# Mutating a minibinder against a DUF7666 protein

A phenylalanine lies in the β-sheet of this binding site, beside a helix bearing both nonpolar and charged side chains. The target is a DUF7666 domain-containing protein from Lachnospiraceae, possibly a single domain of it, and the binder has 66 residues. All structures and changes in binding here are computed, not measured.

Target sequence: MKAIKAFNSDLCATLGKGVMQYEPGKTYKESEAKCARNGFHCAENPLCALGYYSGLDSRFFIVEAGGEVNQDGNGTRISCTEITLLKEITRIQLAALACEYIRKHPDREEKGTHLNRDVGSVNLKGDFIIVRGKEPRGRGVKGSYIFLIEEKRDSLEIESIQALYVDGTKIKADKYYRLRGGAICKEKN

Starting binder: MEELTEEELLEEMKKAKPKGANFELDPDGTILTITPSSKVDNEKIEDMMLKLIEYMEKKAKEKEKE

Modelled complex:
Amino acid sequence: MKAIKAFNSDLCATLGKGVMQYEPGKTYKESEAKCARNGFHCAENPLCALGYYSGLDSRFFIVEAGGEVNQDGNGTRISCTEITLLKEITRIQLAALACEYIRKHPDREEKGTHLNRDVGSVNLKGDFIIVRGKEPRGRGVKGSYIFLIEEKRDSLEIESIQALYVDGTKIKADKYYRLRGGAICKEKN
Amino acid sequence: MEELTEEELLEEMKKAKPKGANFELDPDGTILTITPSSKVDNEKIEDMMLKLIEYMEKKAKEKEKE
């Protein structure tokens, strides 16, 4: 199954009590997989991958989880005995995939510090915030990304998604932007 | 060469519409709009999102050099 795995800047991640060095495109095998403690760990929900490595120099891959595969009831944490590193993605690409995950599974539990209901902010260059709601509002520092997910009026289904790069001119730093009816506008104050 | 020109991005966005989403990207790469047209899970939608974000990040780096 396809999933997301997080690594440090050297493409290393924990395995058991140690740290393992990974290489792109390689397949790795382990004898045992149990959620939370054993085997290779990854996540179907891209935002859950940030729980493993969260620094801005963290690296992320789309992976294939195979062999013995165990996952929680929502598919958000995966342990497996075989893992292949398929494609490196950026932190912002991970955010976009997280928005798509929400669109596919609008009723699933929301997780992490990078996803807020109705209003949210991002205060670090190169980082992102995802804000979901009926009229979601987000702001960020120059160099950050704001993802707004508009729900339909009468359900949790997704009406539209907008990704904003805060360049400081077109999208101004530290100003709230609201998504409603598929369109954004800058809020005063 | 894996980076897309604006014209190539527009053409790929037209292809993605029949696959359950409409994509719109401002010319300077600052605002990406995604309007789902179905709930169908589609790997091509994810591939398009990755390419469009890559383009946005490229444009962002160009602006930082200004």

The binder's second strand pairs with the target's strand from Ile161 to Tyr165, while its second helix lies against the target's helix and that phenylalanine, Phe147. Each variant is built on the working design, the best so far. Mutated residues always belong to the binder, and their contact partners to the target.

## Ser38Tyr + Ile45Asn + Ile53Tyr + Glu57Asp

Ser38 makes a backbone hydrogen bond to Arg103, and Ile45 grazes Glu100 and Arg103. Ile53 nestles among Ile92, Gln93, Ala96 and Phe147, while Glu57 hydrogen-bonds to Thr90 and rests against Ile92.

Carrying these mutations, the binder is predicted to bind far worse than the working design. No reliable complex emerges. Tyrosine may be too bulky for the space around position 53, although any of the mutations could contribute.

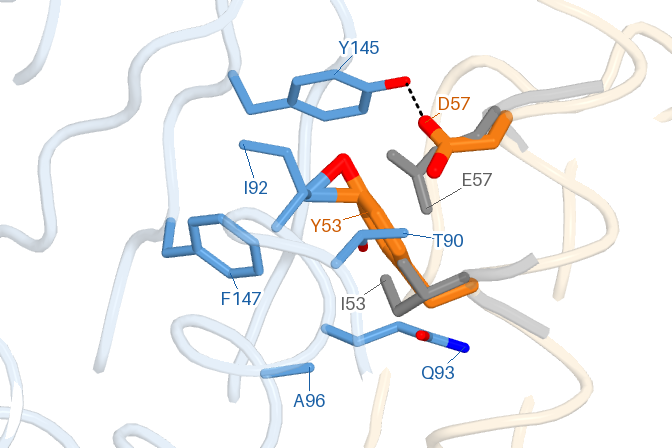
Ile53Tyr + Glu57Asp near the target's Thr90, Ile92 and Phe147, with old side chains gray, new ones orange and target residues blue. Throughout, dashed lines are the polar contacts of just the one model drawn; the text goes by what most predictions agree on, which may be fewer bonds.

## Asp28Asn + Asp41Met + Glu57Ala

Asp28 forms a salt bridge with Lys170 but lies near the like-charged Asp167. Asp41 pairs with Lys104, and Glu57 bonds to Thr90.

Under this variant, the modelled interaction is essentially unaffected. Asn28 has no lasting partner, Met41 leans on Arg103, and Ala57 only brushes Tyr145. The lost polar contacts seem dispensable, perhaps because water competes for them.

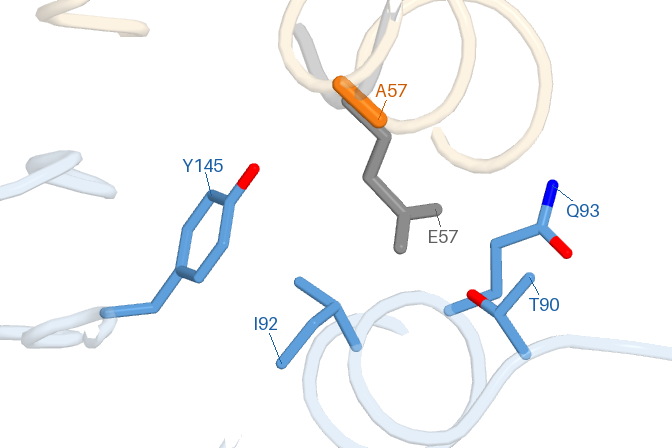
Glu57Ala beside the target's Thr90, Ile92 and Tyr145.

## Ser38Pro + Ile45Asn + Glu46Asp + Glu64Val

Ser38 bonds to Arg103, and Ile45 sits just within reach of Glu100. Glu46 lies against Leu97 and Glu100 and pairs with Lys104, while Glu64 pairs with Lys125.

Against the target, this variant is expected to perform on par with the working design. Asn45 hydrogen-bonds to Glu100, and Asp46 keeps the Lys104 bridge. Pro38 and Val64 lose their predecessors' contacts, and the binder's Lys39 releases Glu157. Gains and losses may cancel.

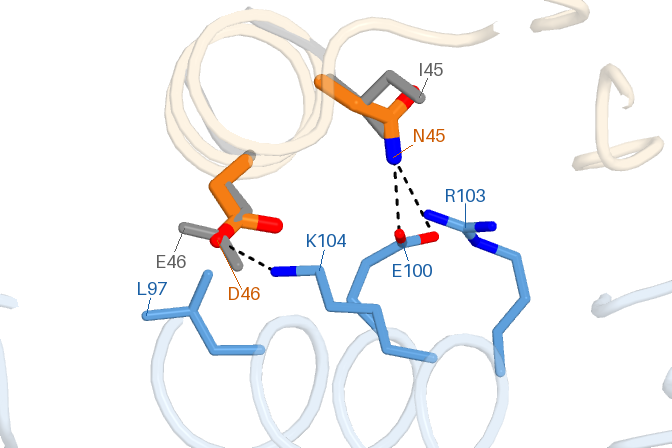
Glu46Asp + Ile45Asn facing the target's Leu97, Glu100, Arg103 and Lys104.

## Leu32Ile + Ala60Pro + Lys63Asp

Leu32 pairs backbone to backbone with Ala163, Ala60 rests on Tyr165, and Lys63 forms a salt bridge with Asp167.

With these mutations, predicted binding is worse. Ile32 keeps the pairing, but Pro60 and Asp63 lose contact, and the binder's Glu64 releases Lys125. Proline may distort the helix, and aspartate is a poor partner for Asp167.

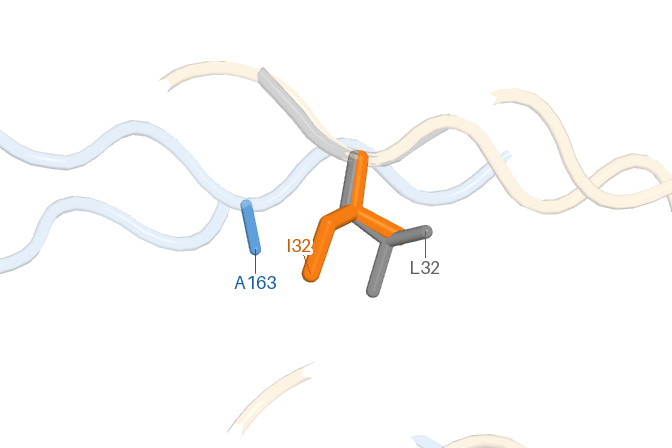
Leu32Ile opposite the target's Ala163.

## Lys39Arg + Glu46Gln + Ile53Lys + Glu64Ser

Lys39, Glu46 and Glu64 form salt bridges with Glu157, Lys104 and Lys125, respectively. Ile53 fills the space by Phe147.

Under this variant, interaction is predicted to be strongly disfavoured, and the binder's placement becomes uncertain. The likeliest cause is a lysine charge in largely nonpolar surroundings at position 53.

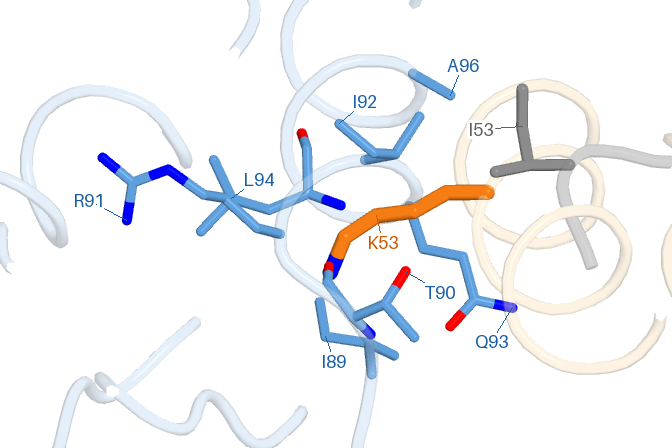
Ile53Lys, overlaid on the earlier design's pose, near the target's Ile92, Gln93 and Ala96.

## Asp28Arg + Val40Leu + Leu50Met + Ala60Ile

Asp28 pairs with Lys170, Val40 skims Arg103, and Ala60 touches Tyr165. Leu50 lies against Lys87, Ile89, Gln93 and Leu97.

The variant's computed performance matches the working design's. Met50 retains Gln93 and Leu97, and Ile60 reaches both Tyr145 and Tyr165. Arg28 hardly meets Lys170, and Leu40 has no stable partner. Added nonpolar packing may offset the salt bridges lost at binder positions 26, 28 and 39.

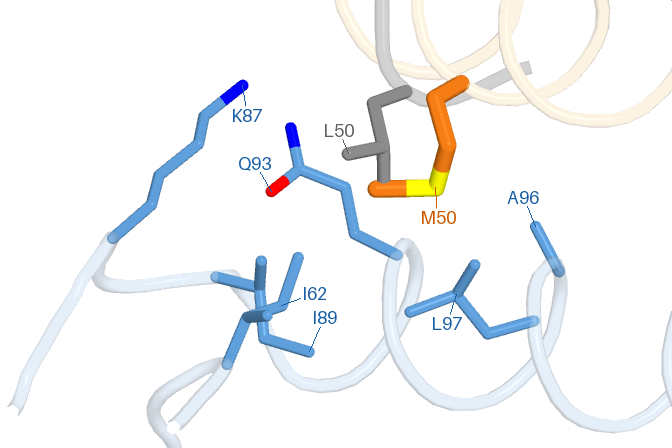
Leu50Met among the target's Lys87, Ile89, Gln93 and Leu97.

## Thr30Ile + Ile34Val + Lys58Arg

Thr30 pairs with the Tyr165 backbone and touches Lys170 and Ile171. Ile34 both pairs with and packs against Ile161. Lys58 has no regular partner.

Carrying these mutations, the binder is expected to bind like the working design. Both backbone pairings survive: Ile30 also reaches Asp167, while Val34 gives up its side-chain packing. Arg58 remains unengaged. The replacements at 30 and 34 are still β-branched, which probably preserves the strand pairing.

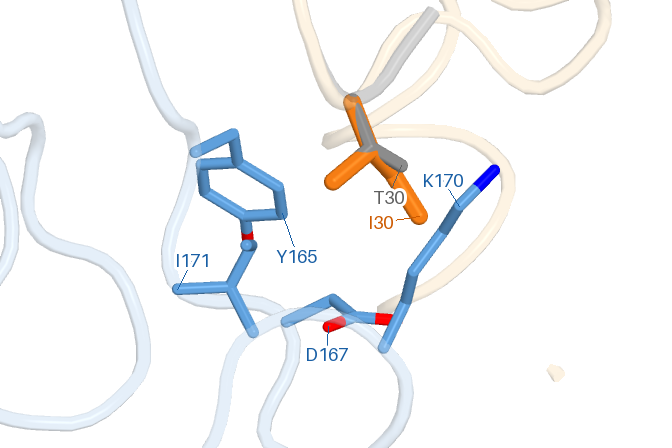
Thr30Ile beside the target's Tyr165, Asp167, Lys170 and Ile171.

## Asp41Glu + Leu50Ala + Ile53Met

Asp41 pairs with Lys104. Leu50 and Ile53 together cover the target's helix from Ile92 to Leu97.

Under this variant, the modelled interaction is disfavoured. Glu41 loses Lys104, Ala50 keeps only a backbone hydrogen bond to Gln93, and Met53 misses Ile92. Since the Lys104 bridge was lost earlier without apparent cost, thinner nonpolar packing is the more plausible explanation.

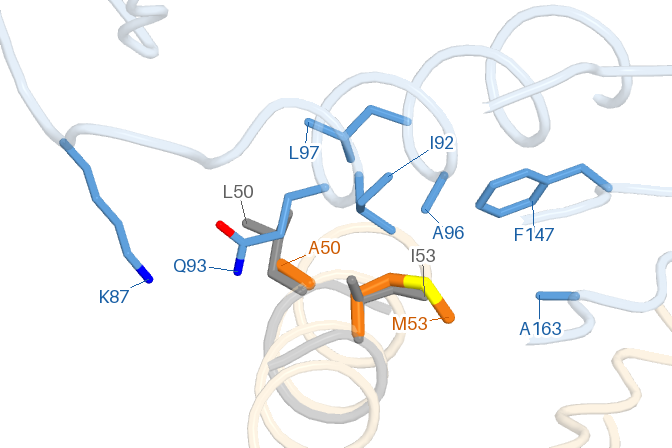
Ile53Met + Leu50Ala against the target's Ile92, Gln93, Leu97 and Phe147.

## Glu46Leu + Ile53Tyr + Glu57Lys + Ala60Leu

Along the binder's helix, these positions meet Lys104, Phe147, Thr90 and Tyr165, respectively.

Against the target, this variant is predicted to perform far worse, with no dependable binding geometry. Ile53Tyr again accompanies a collapse, now with different companions, strengthening the suspicion that its ring does not fit.

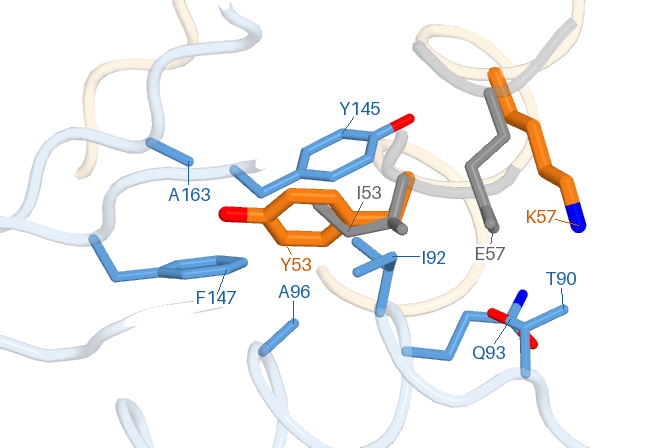
Ile53Tyr + Glu57Lys near the target's Thr90, Ile92, Ala96 and Phe147.

## Ile34Asp + Glu43Arg + Ile45Phe + Ile53Leu

Ile34 lies against Ile161, Glu43 pairs with Lys2, Ile45 grazes Glu100 and Arg103, and Ile53 contacts Phe147.

With these mutations, the binder is expected to bind far worse, and its position cannot be trusted. Aspartate beside nonpolar Ile161 and arginine facing Lys2 are both plausible liabilities, so the milder Ile53Leu cannot be judged alone.

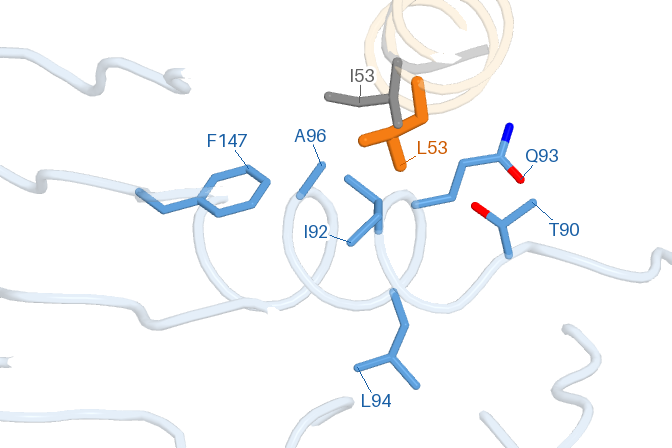
Ile53Leu, overlaid on the earlier design's pose, near the target's Ile92, Ala96 and Phe147.

## Ile34Val + Ser38Arg + Asn42Ser + Lys59Leu

Ile34 pairs with Ile161, and Ser38 bonds to Arg103. Neither Asn42 nor Lys59 consistently touches the target.

Under this variant, interaction is predicted to be favoured, and it becomes the working design. Ser42 hydrogen-bonds to Glu100 and rests against Lys104, and the binder's Ile45 settles onto Glu100. Val34 keeps its backbone pairing, Leu59 makes no contact, and Arg38 sits near the like-charged Lys152. A closer fit around Glu100 may explain the gain, though no mutation is isolated.

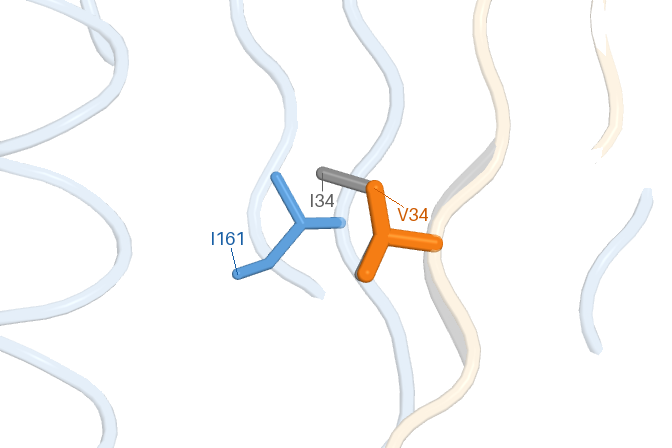
Ile34Val opposite the target's Ile161.

## Leu32Ala + Thr35Asp + Ile45Thr

Leu32 pairs with Ala163, Thr35 brushes Glu159 and Ser160, and Ile45 now rests on Glu100.

The variant's computed performance is far worse than the new working design's. Yet Ala32 and Thr45 keep their contacts, and Asp35 loses only marginal ones, so the contacts explain little. Aspartate may be repelled by Glu159, or alanine may weaken the binder's own strand and core.

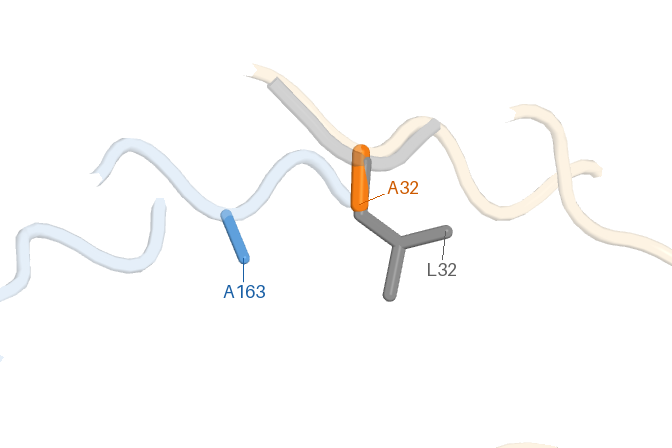
Leu32Ala opposite the target's Ala163.

## Glu46Asn + Leu50Ile + Glu57Asp

Glu46 touches Leu97 and Glu100 and pairs with Lys104. Leu50 lies against Gln93 and Leu97, and Glu57 bonds to Thr90.

Carrying these mutations, the binder is predicted to bind about as well as the working design. Asn46 and Ile50 both stay on Leu97, while Asp57 hydrogen-bonds to Tyr145 instead. Keeping Leu97 covered may matter more than keeping the Lys104 bridge.

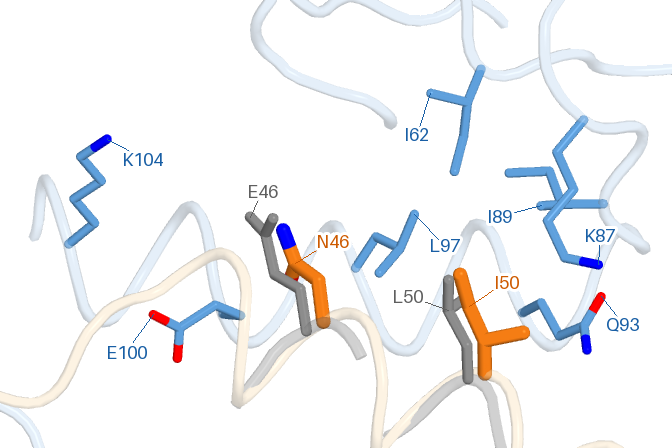
Leu50Ile + Glu46Asn near the target's Gln93, Leu97, Glu100 and Lys104.

## Thr33Lys + Thr35Lys + Pro36Ala

Thr33 rests against Gln162, Thr35 skims Glu159 and Ser160, and Pro36 leans on Arg103.

Under this variant, the modelled interaction is favoured, and these mutations join the working design. Lys33 keeps Gln162, Lys35 forms a salt bridge with Glu159, and Ala36 only grazes Arg103. The binder's Arg38 now pairs with Glu157, and its Ser37 makes a backbone hydrogen bond to Arg103, although its Glu46 releases Lys104. Positive charge probably suits this acidic edge, and removing proline may let the loop adjust.

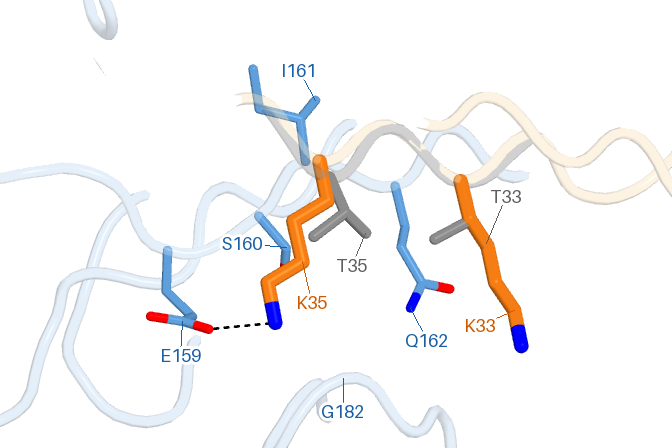
Thr33Lys + Thr35Lys along the target's Glu159, Ser160, Ile161 and Gln162.

## Ile31Glu + Leu32Ile + Ala36Leu

Ile31 lies against Leu164 and Ile171, Leu32 pairs with Ala163, and Ala36 just reaches Arg103.

Against the target, this variant is expected to perform far worse. Glu31 occupies the same spot, Ile32 keeps its pairing, and Leu36 meets Arg103 and Ile161. A carboxylate against nonpolar side chains probably pays for shedding water, though Leu32Ile also appeared in an earlier losing variant.

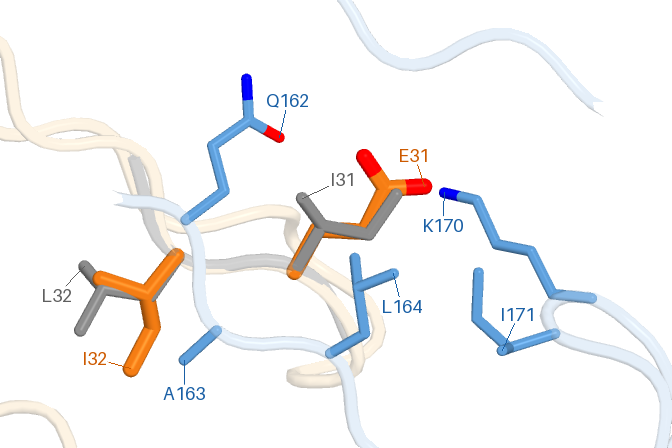
Ile31Glu + Leu32Ile beside the target's Ala163, Leu164 and Ile171.

## The final design

The best design overall carries Thr33Lys + Ile34Val + Thr35Lys + Pro36Ala + Ser38Arg + Asn42Ser + Lys59Leu. It is predicted to bind better than the starting design, through a confidently modelled interface.

Final binder: MEELTEEELLEEMKKAKPKGANFELDPDGTILKVKASRKVDSEKIEDMMLKLIEYMEKLAKEKEKE

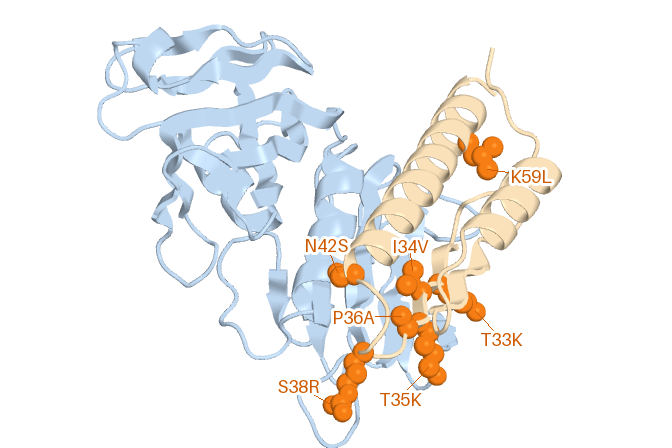
The final complex, with the target pale blue, the binder pale orange and side chains that differ from the start as orange spheres.

## What this target wants

The predictions favour a nonpolar centre on the binder's helix. Isoleucine suits position 53, against the target's Ile92, Ala96 and Phe147: every variant replacing it fares worse, though always alongside other mutations. Position 50 accepts leucine, methionine or isoleucine over the target's Leu97.

They also favour backbone pairing from binder positions 30, 32 and 34, with isoleucine at 31, leucine at 32, and valine or isoleucine at 34. Basic residues at 35 and 38 complement the target's Glu159 and Glu157, and serine at 42 can bond to its Glu100. Polar contacts from binder positions 28, 41, 46, 57 and 64 appear negotiable.

The predictions argue against tyrosine or lysine at binder position 53, acids at 31, 34 or 35, alanine at 32 or 50, and proline at 60. Each warning is an inference from mutations made together.